The target is a phage head-tail adapter protein.

Target sequence: MKYDAVIYLITETDGQDDIGNYKPIKMKRKVYANPFTVGRAEFSAAAQKGLKPEYSFQVNTIDYASEEKAEYLGQEYDVYRTQQSGDKTTVYLTKRVANGRN

Starting nanobody, numbered sequentially along the chain: QVQLQESGGGLVQAGGSLRLSCAASGSTSSILKMGWYRQAPGKQRELLASINSKGRLMYADSVKDRFTISRDNAKNTVYLQINSLKPEDTAVYYCNSMVWINRYDVEHYWGQGTQVTVSS

Modelled complex:
């Protein structure tokens, strides 16, 4: 029940590179989370969309800003689904399938 | 520092509607998310709706068919349209903002709350 996992929620904002071209800047913030096991129903639903669930984490809803990406143990994941229940939100993470991503 | 000013609450009959407003001032360019919460007596404060800096919306399932969040970026104001009100919607409604305070950390700021009372 303790929030003993660390994830980083990622926001991309507008910025400029060293020569003035616009590019997104990634901002990361640390959030404590409860890791959950991804259940069989979630695997099946995600597979129908071509996604492989890797992790799910419960965070306090107030700590979630609808971020689309998260980092866990040095690896970046896409948030493909969330589920709010009371003051908790579960985020479901997948690695990008097929084409690479930055 | 961000300050939040709510308005638009009041007494309304069941089936009615209200539009709540939350105007933000101060360091508004650092706002990551703004949202609406409510707290009824004896209950925990619950999220109703939020909008993040990229325009992504989030709604609690219990209200997503009746409540609509929107934003006027020029005024740094978010709105919550609350329709088909029921007596169980009676609560204090709070505006919240999540604000970057440095490149790694955020803080939350709350408005004072506005009372919504739905009579049957």
């Amino acid at each position: 029940m303790k929030y003993d996992a660390v994830i980083y929620l990622i926001t991309e904002t507008d910025g400029q590179d060293d020569i003035g071209n616009y590019k997104p800047i990634k901002m990361k913030r640390k959030v404590y989370a409860n890791p959950f096991t991804v259940g069989r129903a979630e695997f099946s639903a995600a597979a129908q969309k071509g996604l492989k669930p890797e992790y799910s984490f419960q965070v306090n809803t107030i700590d979630y800003a609808s971020e689309e990406k998260a980092e866990y143990l040095g690896q970046e994941y896409d948030v493909y689904r969330t589920q709010q229940s009371g003051d908790k939100t579960t985020v479901y993470l997948t690695k990008r399938v097929a084409n690479g991503r930055n | 520092q961000v300050q939040l000013q709510e308005s638009g609450g009041g007494l309304v009959q069941a089936g009615g509607s209200l539009r709540l407003s939350c105007a933000a001032s101060g360091s508004t360019s650092s706002i990551l998310k703004m949202g609406w919460y409510r707290q009824a007596p004896g209950k925990q404060r619950e999220l109703l709706a939020s909008i993040n800096s990229k325009g992504r919306l989030m709604y609690a399932d219990s209200v997503k068919d009746r409540f609509t969040i929107s934003r006027d970026n020029a005024k740094n104001t978010v709105y919550l349209q609350i329709n088909s009100l029921k007596p169980e919607d009676t609560a204090v409604y709070y505006c919240n903002s999540m604000v970057w305070i440095n490149r790694y950390d955020v803080e939350h700021y709350w408005g004072q709350g506005t009372q919504v009372t739905v009579s049957s």

The structures and outcomes described here come from computation and remain untested by experiment.

## Candidate 1: L32V

The binder's Leu32, in CDR1, rests against the target's Arg29 and Ala65. Is L32V worth pursuing for binding?

Prediction: No, it binds far worse than the parent sequence, meaning the best design so far. Val32 only grazes Ala65 and loses Arg29, probably because valine is too short to span them. Leucine stays.

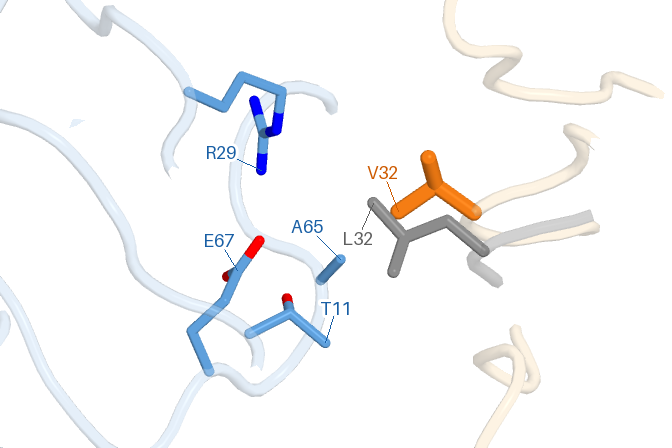
L32V near the target's Arg29 and Ala65, with the old side chain gray, the new one orange and target residues blue. Dashes in these pictures mark polar contacts in a single prediction; the text follows the consensus of the predictions, so the two can differ.

## Candidate 2: V99T

The binder's Val99, in CDR3, has no lasting contact with the target. Would you expect V99T to loosen the binder's hold?

Prediction: No, the hold is about the same. Threonine resembles valine in shape and also stays clear of the target, so its hydroxyl presumably has little to offer. The parent sequence is kept.

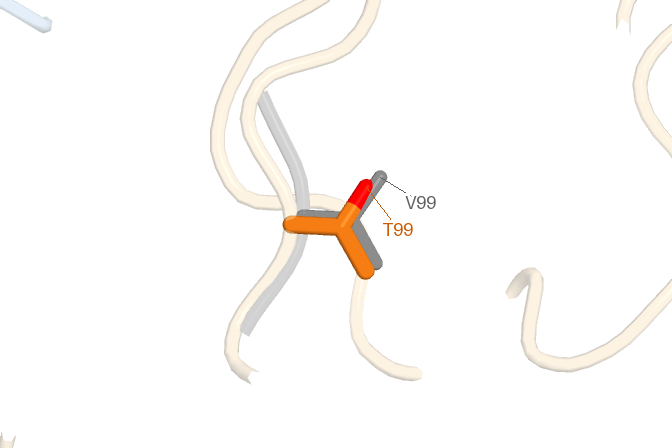
V99T, with no target residue close enough to be drawn.

## Candidate 3: S50P

The binder's Ser50, in CDR2, makes no consistent target contact. Does S50P make this a weaker binder?

Prediction: Yes, much weaker, and no reliable bound arrangement emerges. Lost contacts cannot explain this. Proline restricts the backbone and lacks an amide hydrogen, so it may distort the support for CDR2. Serine stays.

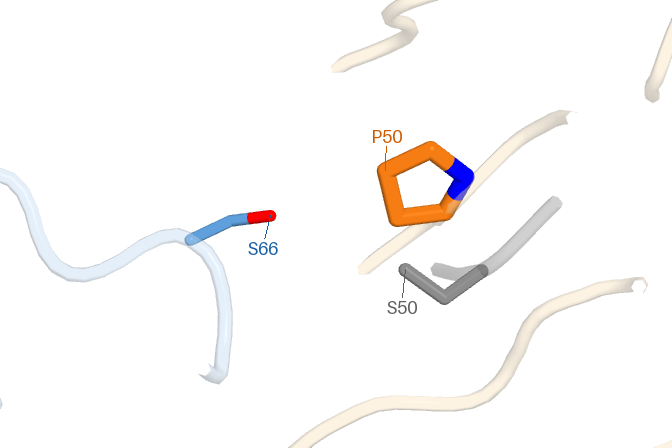
S50P near the target's Ser66.

## Candidate 4: N52R/Y104A

The binder's Asn52, in CDR2, hydrogen-bonds to the backbone of the target's Ala65 and Ser66. Its Tyr104, in CDR3, brushes the target's Lys28, Arg29 and Lys30. Is N52R/Y104A a gain, a loss or a wash?

Prediction: A large loss, with the binder's placement left uncertain. Arginine may be too long to reproduce asparagine's close backbone bonds, though Y104A could also contribute. Neither substitution is kept.

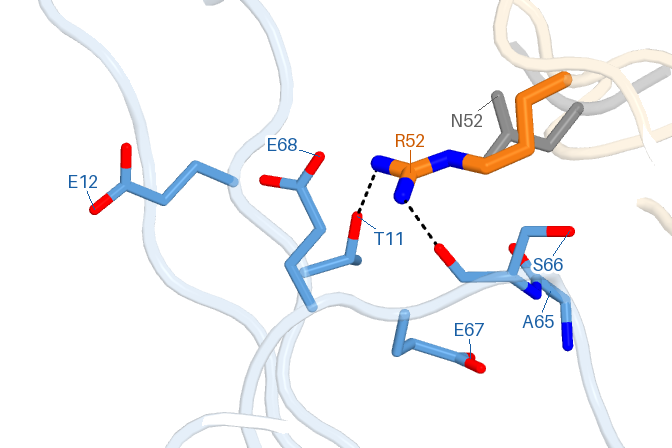
N52R beside the target's Ala65, Ser66, Glu67 and Glu68.

## Candidate 5: V106L/H108S

In the binder's CDR3, Val106 lies against the target's Arg29, and His108 against the target's Ile62. Is V106L/H108S worth pursuing?

Prediction: No, it binds far worse, and the model finds no convincing complex. Leucine may crowd Arg29, while serine may be too small to cover Ile62; this pair cannot separate the effects. The parent sequence stands.

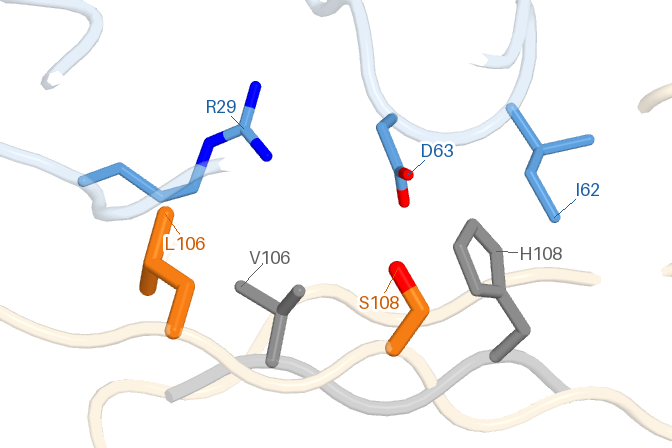
V106L/H108S near the target's Arg29, Ile62 and Asp63.

## Candidate 6: K54I

The binder's Lys54, in CDR2, makes only glancing contact with the target's Glu12. Would you expect K54I to loosen the hold?

Prediction: Yes, it loosens. Ile54 touches Glu12 just as lightly, so the contacts do not explain the decline. A positive charge may help near the target's acidic Glu12 and Glu68. Lysine stays.

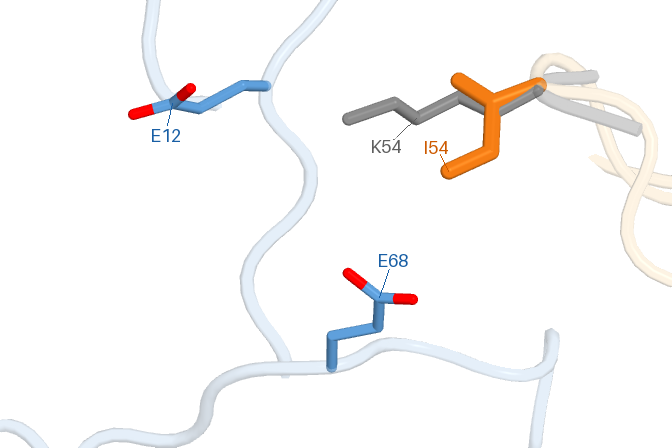
K54I near the target's Glu12 and Glu68.

## Candidate 7: L32P

The binder's Leu32 bridges the target's Arg29 and Ala65. Does L32P weaken binding?

Prediction: Yes, greatly. Pro32 keeps only a faint contact with Ala65. The binder's Lys33 gains a hydrogen bond to the backbone of the target's Thr61, and its Met98 meets Ala65, but these evidently do not compensate. Like valine, proline probably lacks the reach of leucine, which is retained.

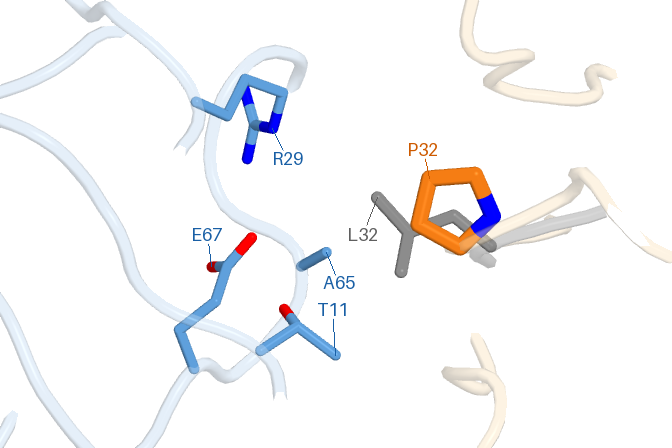
L32P near the target's Arg29 and Ala65.

## Candidate 8: L32R/N52G

The binder's Leu32 and Asn52 meet at the target's Ala65, the first through nonpolar contact and the second through a backbone hydrogen bond. Quick check on L32R/N52G: gain, loss or wash?

Prediction: A large loss, with no dependable binding geometry. Arginine would bring positive charge toward the target's Arg29, and glycine has no side chain for hydrogen bonding. Either could be responsible, and both are dropped.

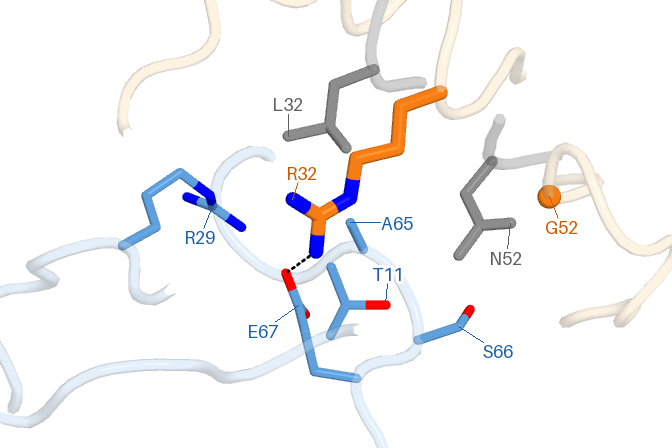
L32R/N52G near the target's Arg29, Ala65 and Ser66.

## Candidate 9: M58H

The binder's Met58, in CDR2, leans on the target's Tyr64. Is M58H worth pursuing for binding?

Prediction: Yes, it binds better. His58 lies against the target's Gln84 and hydrogen-bonds to it. In the binder's framework, Asp61 gains a hydrogen bond to the target's Gln83, while Trp110 loses contact with the target's Ile62. Histidine's polar ring likely suits this glutamine-bearing strand better than methionine does. M58H joins the parent sequence.

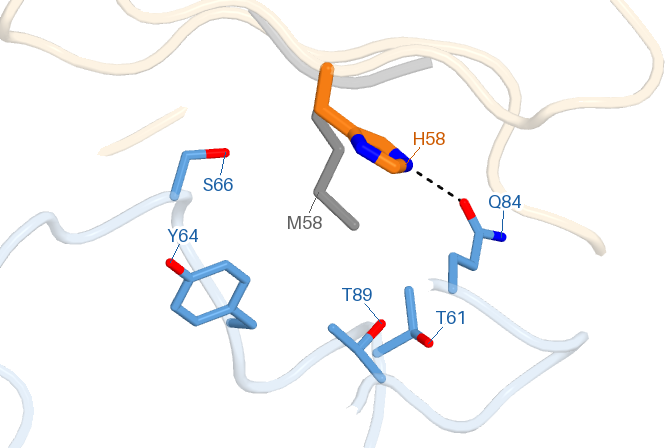
M58H near the target's Tyr64 and Gln84.

## Candidate 10: N52D/Y104W

The binder's Asn52 bonds to the backbone of the target's Ala65 and Ser66, while its Tyr104 skims the target's Lys28 and Arg29. Would you expect N52D/Y104W to loosen the hold?

Prediction: Yes, severely, and the complex is poorly defined. Aspartate cannot donate hydrogen bonds as asparagine does, and it adds negative charge near the target's Glu67. The bulkier tryptophan may also matter. Neither is carried forward.

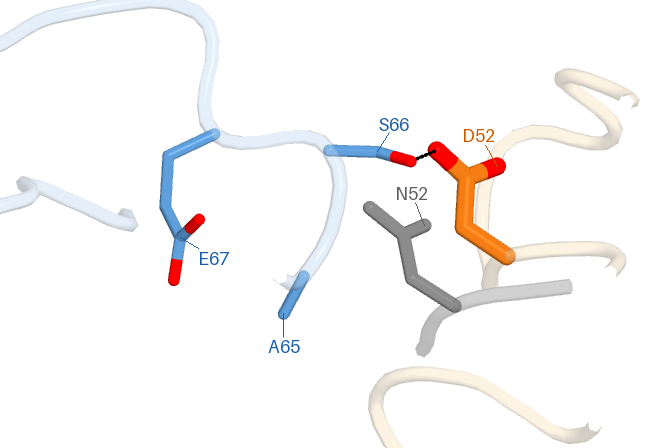
N52D beside the target's Ala65, Ser66 and Glu67.

## Candidate 11: H108R

The binder's His108 now both rests on the target's Ile62 and hydrogen-bonds to its backbone. Does H108R make this a weaker binder?

Prediction: Yes, weaker. Arg108 keeps the hydrogen bond and forms a salt bridge with the target's Asp63, but gives up the packing and approaches the target's positive Arg29. The binder's Arg103 gains a backbone bond to the target's Lys28, while its Asp61 lets go of Gln83. Repulsion and poorer packing plausibly outweigh the gains, and histidine stays.

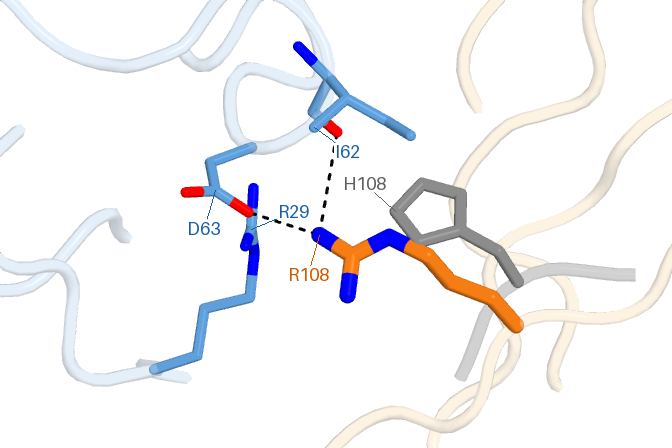
H108R near the target's Arg29, Ile62 and Asp63.

## Candidate 12: W100E

The binder's Trp100, in CDR3, covers the target's Met27 and Arg29. Is W100E a gain, a loss or a wash?

Prediction: A large loss. Glu100 contacts only Met27. The binder's Leu32 pulls away from Arg29 and Ala65, and its Met98 from Arg29, although its Asn52 settles against the target's Ser66. Glutamate is probably a poor substitute for an aromatic ring on this partly nonpolar surface. The parent sequence stands.

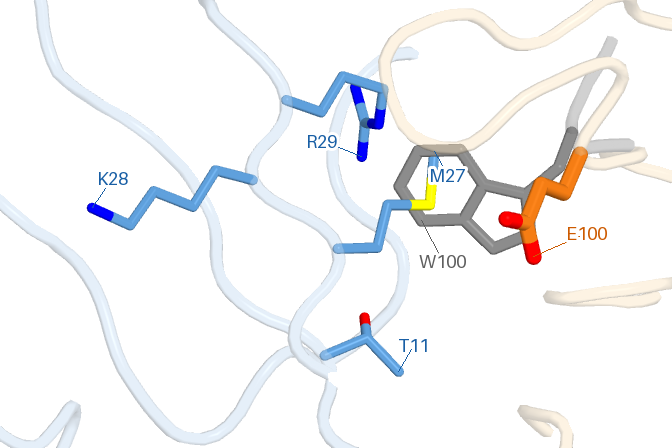
W100E near the target's Met27 and Arg29.

## Candidate 13: V106L

The binder's Val106 sits against the target's Arg29. Is V106L worth pursuing on its own?

Prediction: No, it binds far worse. Leu106 still touches Arg29, but the binder's Leu32 and Met98 no longer do. Met98 meets the target's Ala65 instead, and the binder's Lys54 loses a bond to the backbone of the target's Glu12. The longer side chain may disturb the fit around Arg29. Valine stays.

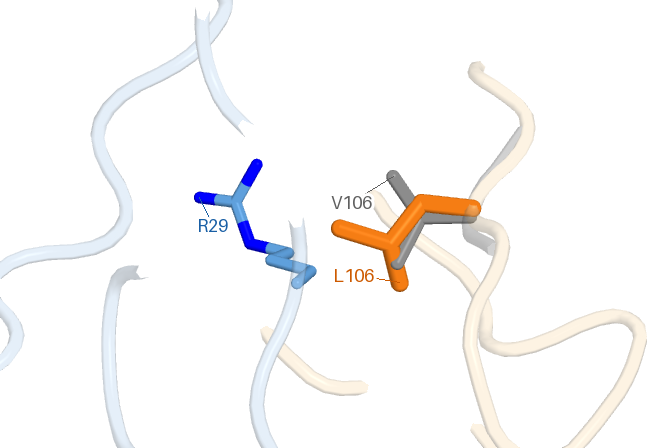
V106L beside the target's Arg29.

## Candidate 14: W100F

The binder's Trp100 spans the target's Met27 and Arg29. Would you expect W100F to loosen the hold?

Prediction: No, it tightens it. Phe100 nestles against the target's Thr13, Gly15, Ile25 and Met27. The binder's Leu32 moves from Arg29 to Thr13, and its Ser53 hydrogen-bonds to Thr13. Its Lys54 trades the Glu12 backbone bond for a salt bridge with the target's Glu68, on which the binder's Arg56 no longer rests.

The smaller ring seems to fit this strand surface better while keeping the nonpolar character that glutamate lacks. W100F joins M58H in the parent sequence.

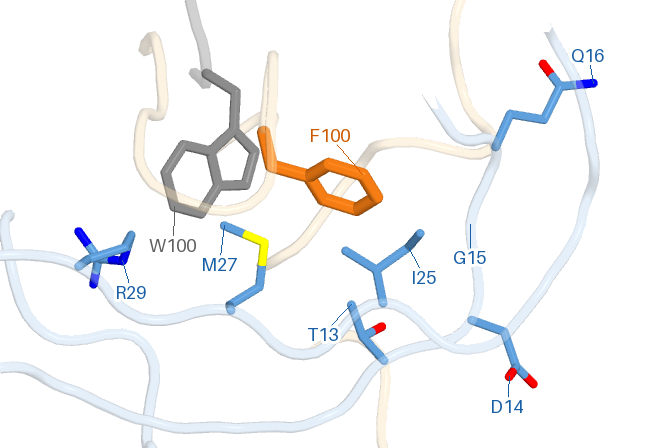
W100F among the target's Thr13, Gly15, Ile25 and Met27.

## Candidate 15: S53N/H58M

In the binder's CDR2, Ser53 hydrogen-bonds to the target's Thr13, and His58 engages the target's Gln84. Does S53N/H58M weaken binding?

Prediction: Yes, by a wide margin. Asn53 keeps the Thr13 bond, but Met58 returns to the target's Tyr64, and the backbone of the binder's Leu47 loses its bond to Gln84. The Glu68 salt bridge passes from the binder's Lys54 to its Arg56. Losing Gln84 is a plausible cause, consistent with Candidate 9, though asparagine may share the blame. Both substitutions are dropped.

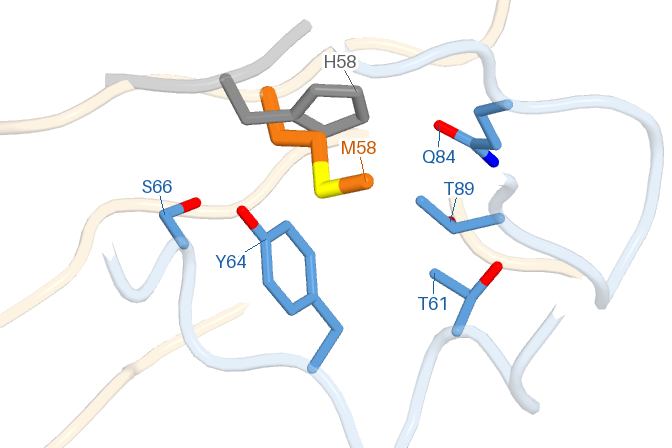
H58M near the target's Tyr64 and Gln84.

## Candidate 16: S53Y

The binder's Ser53 offers a small hydroxyl to the target's Thr13. Quick check on S53Y: gain, loss or wash?

Prediction: A large loss. Tyr53 spreads over the target's Thr11, Glu12 and Thr13 and bonds to the Glu12 backbone. However, the binder's Leu32 shifts from Thr13 to Thr11 and Arg29, and its Met98 leaves Arg29 and Ala65. The ring probably wins its own contacts by displacing better ones. Serine stays.

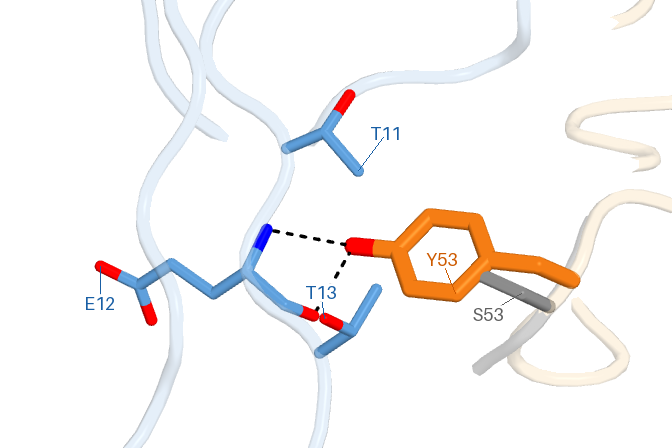
S53Y against the target's Thr11, Glu12 and Thr13.

## Candidate 17: S53F/V106D

The binder's Ser53 bonds to the target's Thr13, and its Val106 rests on the target's Arg29. Is S53F/V106D worth pursuing?

Prediction: No, it binds far worse. Phe53 lies on the target's Thr11 and Thr13 without a hydrogen bond. Asp106 forms a salt bridge with Arg29 but sits near the target's negative Asp63. The binder shifts position, with its Leu32 leaving Thr13 and Ala65 for Arg29 and its Leu47 releasing Gln84. Bulk and charge repulsion may both contribute. The parent sequence is unchanged.

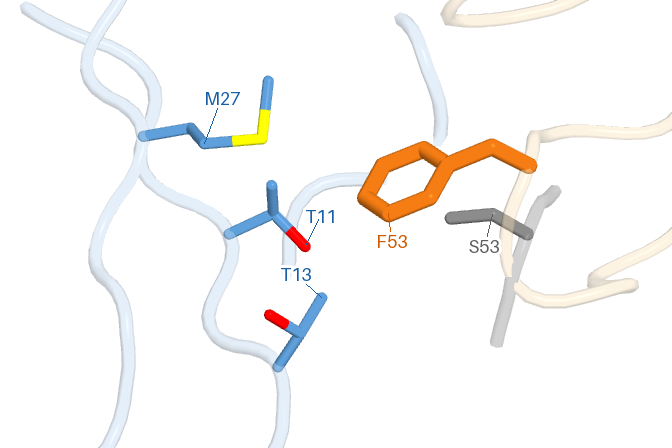
S53F near the target's Thr11, Thr13 and Met27.

## Candidate 18: S30N/K33F

In the binder's CDR1, Ser30 just reaches the target's Gln16. Its Lys33 lies against the target's Ala65 and hydrogen-bonds to the backbone of the target's Tyr64. Would you expect S30N/K33F to loosen the hold?

Prediction: No, it tightens it. Asn30 hydrogen-bonds to the Gln16 backbone, and Phe33 keeps the Ala65 contact without the Tyr64 bond. The binder's Asn52 and Lys54 settle against the target's Ser66 and Glu68 respectively, while its Met98 leaves Arg29 and Asp63. Asparagine's reach and phenylalanine's nonpolar face could each help, but neither is tested alone. Both are carried forward.

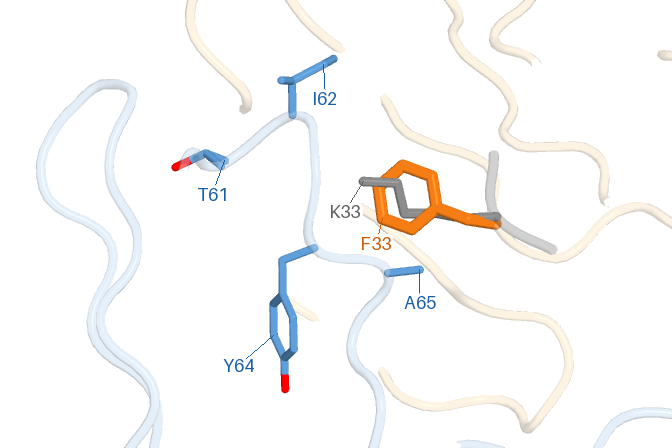
K33F near the target's Thr61, Ile62, Tyr64 and Ala65.

## What the target favors

The best design carries S30N/K33F/M58H/W100F. It is predicted to bind far better than the starting nanobody, through a confidently modelled interface.

Final sequence: QVQLQESGGGLVQAGGSLRLSCAASGSTSNILFMGWYRQAPGKQRELLASINSKGRLHYADSVKDRFTISRDNAKNTVYLQINSLKPEDTAVYYCNSMVFINRYDVEHYWGQGTQVTVSS

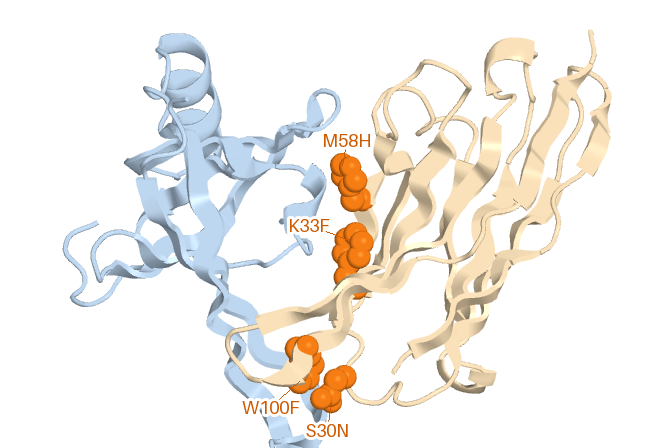
The whole final complex, with the target pale blue, the binder pale orange and side chains that differ from the start as orange spheres.

The predictions favor nonpolar side chains of well-matched size. The binder's Phe100 covers the target's strand surface at Thr13, Gly15, Ile25 and Met27. Its Leu32 spans Thr13 and Ala65, its Phe33 also rests on Ala65, and its compact Val106 fits against Arg29. Its His108, with the framework's Tyr37 and Trp110, covers the target's helical Ile62.

Around these, the predictions favor modestly sized polar groups on the binder: His58 for the target's Gln84, Ser53 for Thr13, and Asn52 for the loop backbone at Ala65 and Ser66. The binder's Asn30 reaches the Gln16 backbone, and its positive Lys54 complements Glu68. The evidence for Asn30, Phe33 and Asn52 comes only from paired substitutions.

On the binder, the predictions argue against short side chains at 32, proline at 50, aromatic bulk at 53, isoleucine at 54, glutamate at 100 and leucine at 106. They also suggest caution with charges at 106 and 108, where a partner for either the target's Arg29 or its Asp63 risks repelling the other.